The starting design, a 74-residue minibinder with four helices and one strand, sat with that strand paired along a strand of its target, a peptidase S24-like protein from Bacillota.

Target sequence: MTEIGIDDGDLVLIRQQDHADEGQIVVALVEREDATLKRYFPEPKKKRIRLHPENSSMADIYADAKDVIIQGVAVKVIKVNDLS

Starting binder: SNLKEELGKYIGVKFIVATRKVLDGISAKKFRKILKKSRKFAKEIERKIKTISEEELKKMLLEHREELLEILNQ

Here is the predicted structure of the unmutated complex.
Amino acid sequence: MTEIGIDDGDLVLIRQQDHADEGQIVVALVEREDATLKRYFPEPKKKRIRLHPENSSMADIYADAKDVIIQGVAVKVIKVNDLS
Amino acid sequence: SNLKEELGKYIGVKFIVATRKVLDGISAKKFRKILKKSRKFAKEIERKIKTISEEELKKMLLEHREELLEILNQ
Repeated sequence: MTEIGIDDGDLVLIRQQDHADEGQIVVALVEREDATLKRYFPEPKKKRIRLHPENSSMADIYADAKDVIIQGVAVKVIKVNDLS
Repeated sequence: SNLKEELGKYIGVKFIVATRKVLDGISAKKFRKILKKSRKFAKEIERKIKTISEEELKKMLLEHREELLEILNQ
């Protein structure tokens, strides 16, 4: 799960919950507009969340903690190649 | 790989099954539609997991994946 290799077509099993620990991959709604799948790095003293893309070549996203609504935590990847 | 064993670990846990592509960057409206479909799918898995074959489970997962991708293209 924490490794390389969630390809766009792979299935991700998300445990539904409203909270997450640092470093977990979360599904979250940001500013009630878009869903995102990113690693979760809270910065409580700044009341801010850093959301880190699985693709390390992309920039981090920062959002106010109040604007991030956790929907669940990724717990398993099912590779599409394992379904053939 | 034994998908029944892997998914069996999450029976009784509230979960969503979706592709990365539909979970990252879609509108909240489409996400709620994905949520609804994925919740229904998870319940179907829970009902069938003890009696279906590995091949049937793979087929269910592939069909679910295709349905989600169709929503993404709407």

All structures and effects on binding here were computed, and none has been checked by experiment. Binder K14, I16 and A18 made backbone hydrogen bonds to target Q16, I14 and V12. On one side, binder helices 2 and 3 covered target V27, L29 and L37; on the other, helices 1 and 4 reached target K76, L11 and L83.

Round 1 made S27→G, in a binder loop where serine only grazed target E33 and D34. The model said this strengthened the interface, and it became the working design. Glycine's contacts were just as faint, so they do not explain the gain; it may have eased the turn into helix 3.

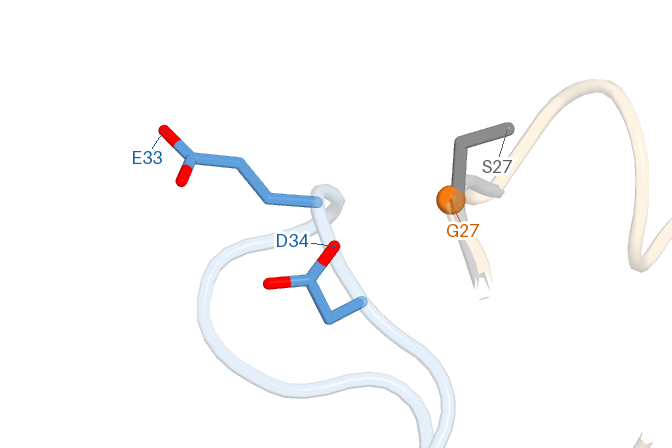
S27→G beside target E33 and D34, with the old side chain gray, the new one orange and target residues blue. Throughout, dashed lines are the polar contacts of just the one model drawn; the description keeps to bonds found in a majority of the models.

Round 2 combined K21→F, F31→L, L62→D and R65→N. K21 had touched target D8, F31 target V27, L29, A35 and Q71, L62 target L83, and R65 target G9, L11 and V80. The predicted effect on binding was strongly negative. Leucine reached only target L29 and A35, helix 4 lost much of its grip, and the backbone bond to target D8 went. Thinner packing at several sites probably added up.

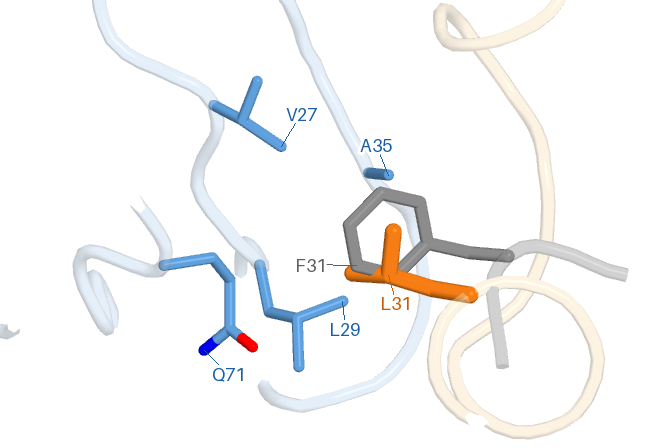
F31→L with target V27, L29, A35 and Q71.

Round 3 tried L7→Y, Y10→H, T19→I and A28→E. L7 and Y10 had rested on target L13, Y10 also on V75; T19 skimmed target D8 through L11, and A28 bonded to the backbone of target E33. If tested, this variant should fall far behind the working design. The model could not place it reliably, leaving no contacts to interpret.

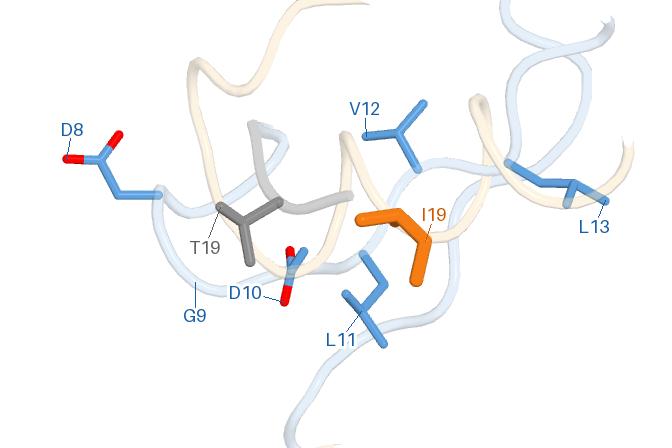
T19→I, laid onto the earlier pose, with target D8 through L13.

Round 4 brought R20→E, K21→V and R65→A. R20 had lain against target I6, D8 and L37, K21 against D8, and R65 against G9, L11 and V80. The predicted outcome was a steep decline. Glutamate moved to target E54, valine hardly reached D8, and alanine kept only L11. Trading positive charges for a negative one beside the acidic target loop may have compounded the lost packing.

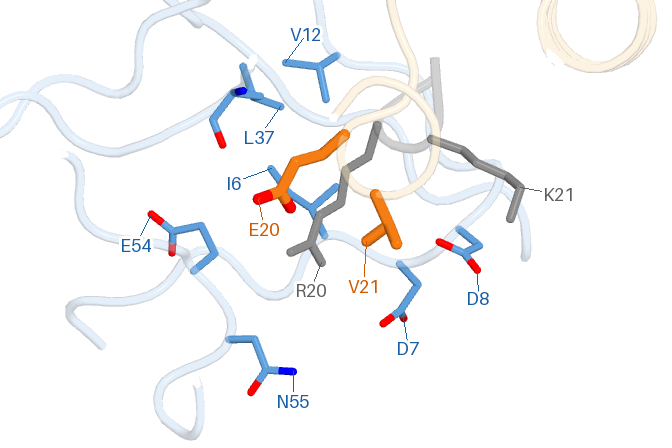
R20→E and K21→V near target I6, D8, L37 and E54.

Round 5 made A28→V, at the start of helix 3, where the backbone bonded to target E33. The model said the interface held about level, and the mutation was not kept. Valine preserved that bond and added packing on target L29, apparently too little to matter.

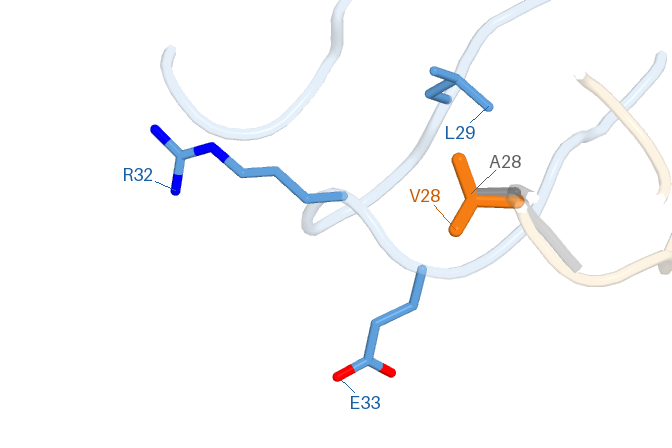
A28→V with target L29, R32 and E33.

Round 6 combined K21→R, D24→E, R39→Q and L62→E. K21 had contacted target D8, D24 bonded to target T36, L37 and K38, R39 brushed target Q16, and L62 leaned on target L83. The computed effect on binding was negative. The first two largely kept their contacts and glutamine bonded to target Q16, but binder E62 drew away from L83 and R65 left target G9. A charge in place of helix 4's leucine was a plausible cost, though not isolated.

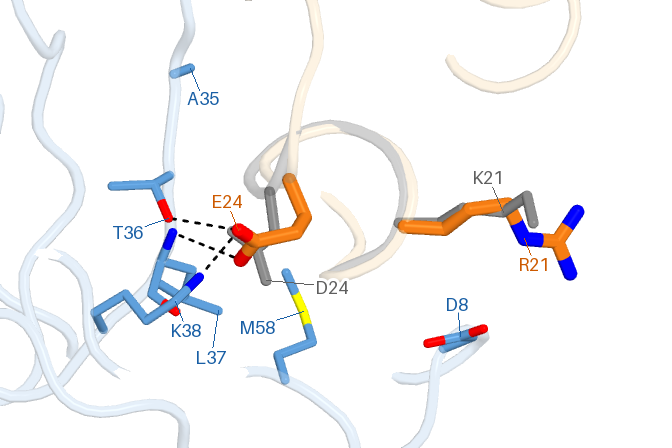
D24→E and K21→R with target D8, T36, L37 and K38.

Round 7 made V17→G, where the binder's strand packed on target L11. In a test, it would be expected to trail the working design. Glycine scarcely touched target L11 and V12, and neighboring I16 lost its packing on target Q16. Valine's branched side chain probably both covered the leucine and favored an extended backbone.

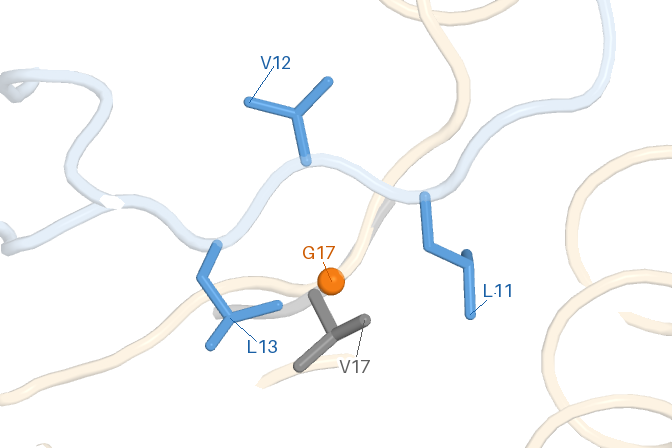
V17→G with target L11, V12 and L13.

Round 8 introduced L7→Y, I16→M and T19→K. L7 had touched target L13, I16 had paired with target I14 and packed on Q16, and T19 lay loosely near target D8 through L11. A large decline in binding was predicted. Tyrosine added target I78, but methionine now contacted target L11 and L13, and the backbone bonds to target D10, V12, I14 and Q16 disappeared. That loss of strand pairing was the likely cause.

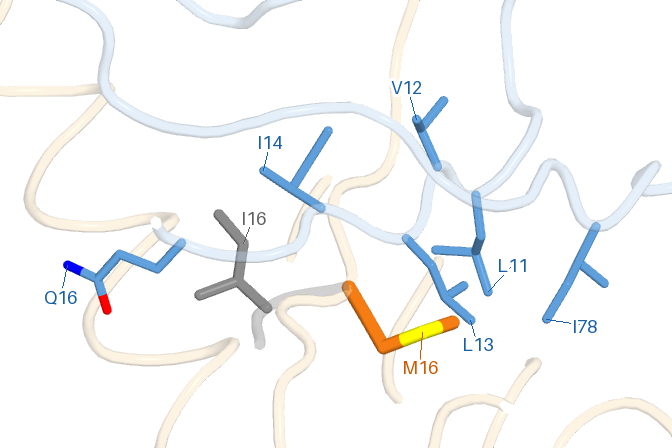
I16→M with target L11, L13, I14 and Q16.

Round 9 tried L3→M, L7→K, A18→I and R20→S. The leucines of helix 1 had met target I78 and L13, A18 paired with target V12, and R20 spanned target I6, D8, D10 and L37. The model said the interface weakened. The binder shifted, neither new helix 1 residue held a contact, and the pairing with target V12 vanished. Binder K9 also came near target K76, which probably added repulsion.

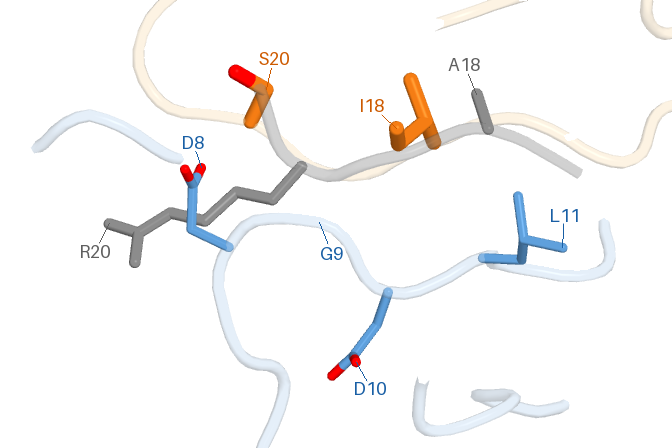
R20→S and A18→I, the old binder laid onto the new pose, with target D8 through L11.

Round 10 combined K21→R, R39→A, L61→D and L62→F. K21 had sat on target D8 and R39 near target Q16, while both leucines covered target L83, and L61 also L11. The predicted effect was heavily negative. Aspartate only skimmed target L11, phenylalanine and alanine found no steady partner, and binder K58 also left target L83. The inference was again that this greasy patch suited helix 4's leucines better than a charge.

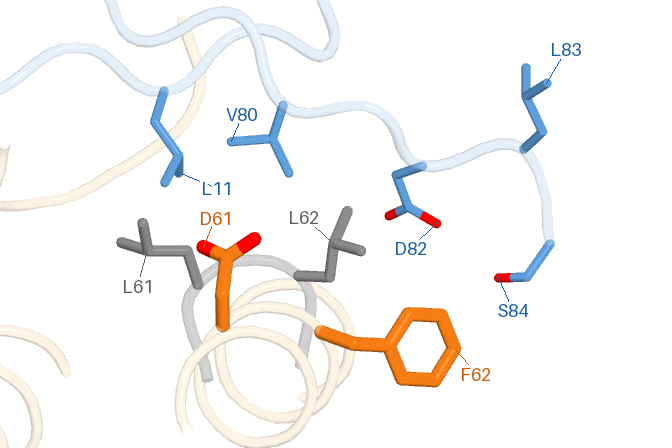
L61→D and L62→F with target L11, V80 and L83.

Round 11 made R20→P, A28→V and L35→R. R20 had contacted target I6, D8, D10 and L37, A28 the backbone of target E33, and L35 had just reached target Q16 and Q71. If tested, the variant should come out ahead, and it became the working design. Proline packed on target I6 and V12, valine on L29, and arginine hydrogen-bonded to Q71. Proline can suit the start of a helix, here helix 2. Since A28→V alone had been neutral, the other two were likelier contributors, but could not be separated.

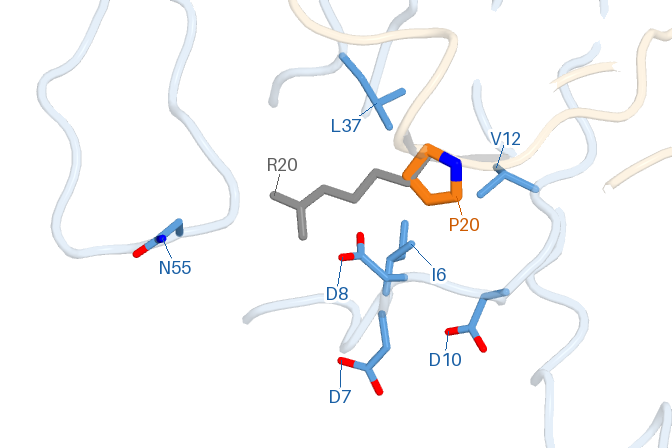
R20→P with target I6, D8, V12 and L37.

Round 12 changed L23→M, in helix 2, where leucine packed on target I14 and V27. The predicted outcome was a decline. Methionine kept target V27 and gained a backbone bond to T36, but lost I14. Branched leucine seemingly filled this hydrophobic spot better than a flexible chain.

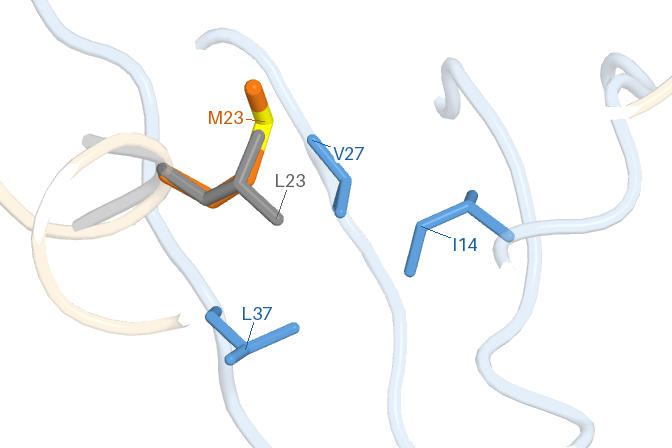
L23→M with target I14, V27 and L37.

Round 13 brought S1→D, I16→V and L61→A. S1 had grazed target D82, I16 packed on target I14 and Q16, and L61 on target L11, I78 and L83. The model said the interface weakened greatly. Aspartate made no lasting contact, valine kept its backbone bond but lost packing on target I14, and alanine retained only L83. Shortening both hydrophobic side chains probably left gaps.

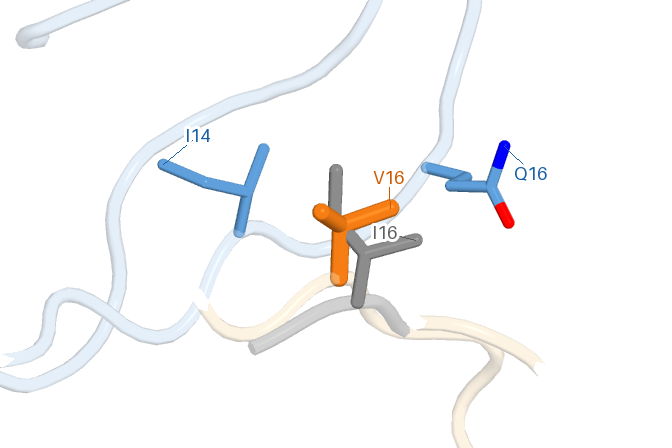
I16→V with target I14 and Q16.

Round 14 tried L23→K, D24→P, G27→A and R65→I. L23 had covered target I14 and V27, D24 bonded to target T36, L37 and K38, G27 lay near target E33 and D34, and R65 touched target G9 and L11. The computed effect was sharply negative. Isoleucine packed on target G9, L11 and V80, but lysine abandoned the hydrophobic spot and proline gave up the aspartate's bonds. Disruption of helix 2 seemed the likeliest explanation.

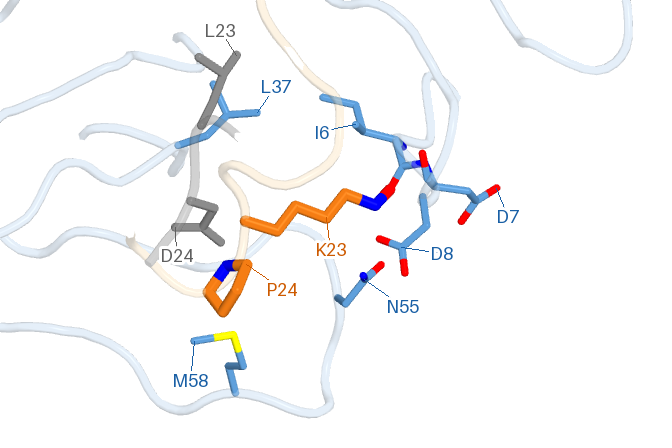
L23→K and D24→P, the old binder laid onto the new pose, near target L37 and M58.

Round 15 made V17→P, where valine now packed on target L11 and L13. Put to the test, it should finish behind the working design. Proline made only glancing contacts with target L11 through L13. Like glycine, it is a poor strand former, which again suggested that valine supplied both shape and packing.

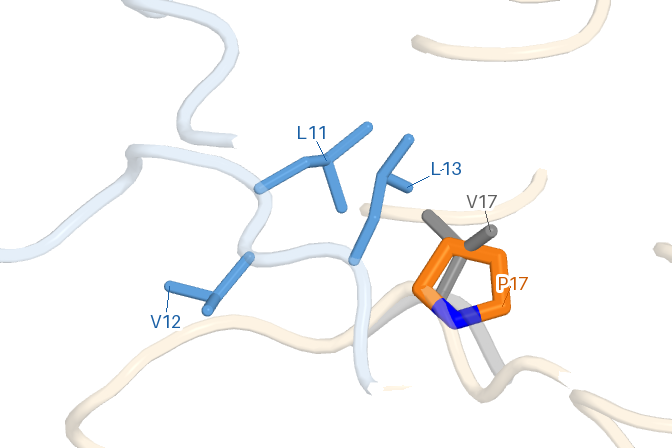
V17→P with target L11, V12 and L13.

Round 16 combined E6→D, K14→H, A18→G and G27→S. E6 had formed a salt bridge with target K76, K14 and A18 paired with target Q16 and V12, and G27 brushed target E33 and D34. Binding was predicted to decline. The salt bridge and the bond to target V12 survived, but histidine lost Q16. A frayed strand end might account for it, although the loop glycine had gone too.

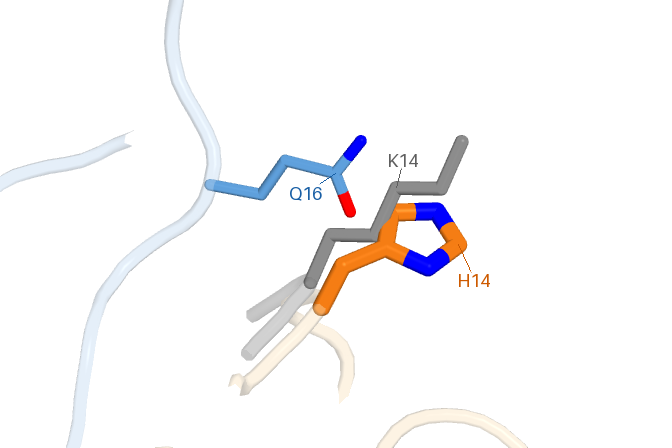
K14→H with target Q16.

Round 17 made K14→Y, at the strand position paired with target Q16. The model said the interface stayed about as strong, and the working design was unchanged. The binder shifted: tyrosine took over the backbone bond to target I14 from binder I16, and binder G12 paired with target Q16. The strand had apparently slipped two residues, exchanging one pairing for a comparable one.

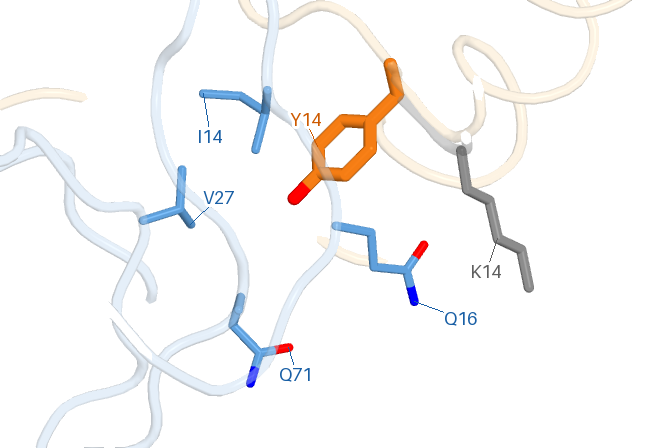
K14→Y, the old binder laid onto the new pose, with target I14, Q16, V27 and Q71.

Round 18 combined G12→N, K14→Y, D24→E and G27→S. G12 had no steady contact, K14 paired with target Q16, D24 bonded to target T36, L37 and K38, and G27 lay near target E33 and D34. The predicted effect was positive, and this became the working design. The strand slipped again, with asparagine bonding to the backbone of target Q16 and tyrosine to those of I14 and Q71. Glutamate traded the old bonds for packing on target M58. As tyrosine alone had been neutral, its companions may have stabilized the new register, though none was tried singly.

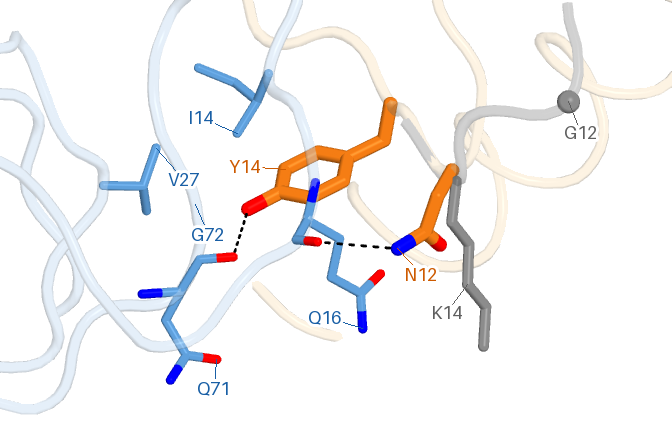
K14→Y and G12→N, the old binder laid onto the new pose, with target I14, Q16 and Q71.

Round 19 made R39→T, where helix 3's arginine packed on and hydrogen-bonded to target Q16. If tested, it should come out roughly level, and it was not adopted. Threonine kept a hydrogen bond to target Q16, suggesting that arginine's length and charge were dispensable.

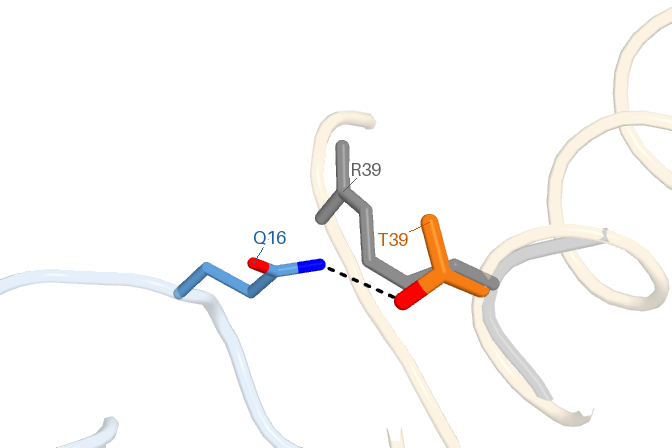
R39→T with target Q16.

The best design was therefore that of round 18, predicted to bind far better than the start, with a confidently modeled interface. It carried G12→N, K14→Y, R20→P, D24→E, A28→V and L35→R, with position 27 back to serine.

Final binder: SNLKEELGKYINVYFIVATPKVLEGISVKKFRKIRKKSRKFAKEIERKIKTISEEELKKMLLEHREELLEILNQ

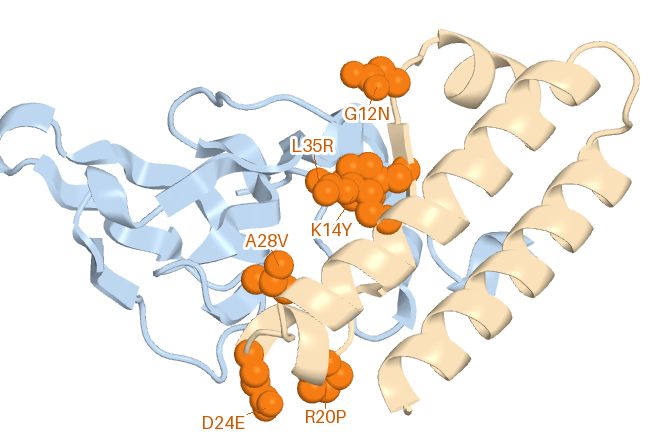
The final complex, with the target pale blue, the binder pale orange and side chains that differ from the start as orange spheres.

For this target, the predictions favored a binder strand paired along target G9 to Q16, finally through binder N12, Y14, I16 and A18, with branched hydrophobic residues at 16 and 17. They favored leucine at 23, the ring of F31 over target V27, L29 and A35, and L61 and L62 against the target's L11 and L83 patch, though F31 and helix 4 were only changed in combinations. Proline at 20 and an arginine at 35 bonding to target Q71 did well together, while position 28 tolerated alanine or valine and 39 a small polar residue. The predictions argued against glycine or proline at 17, against shrinking or charging the hydrophobic anchors, and against losing strand pairing without replacing it.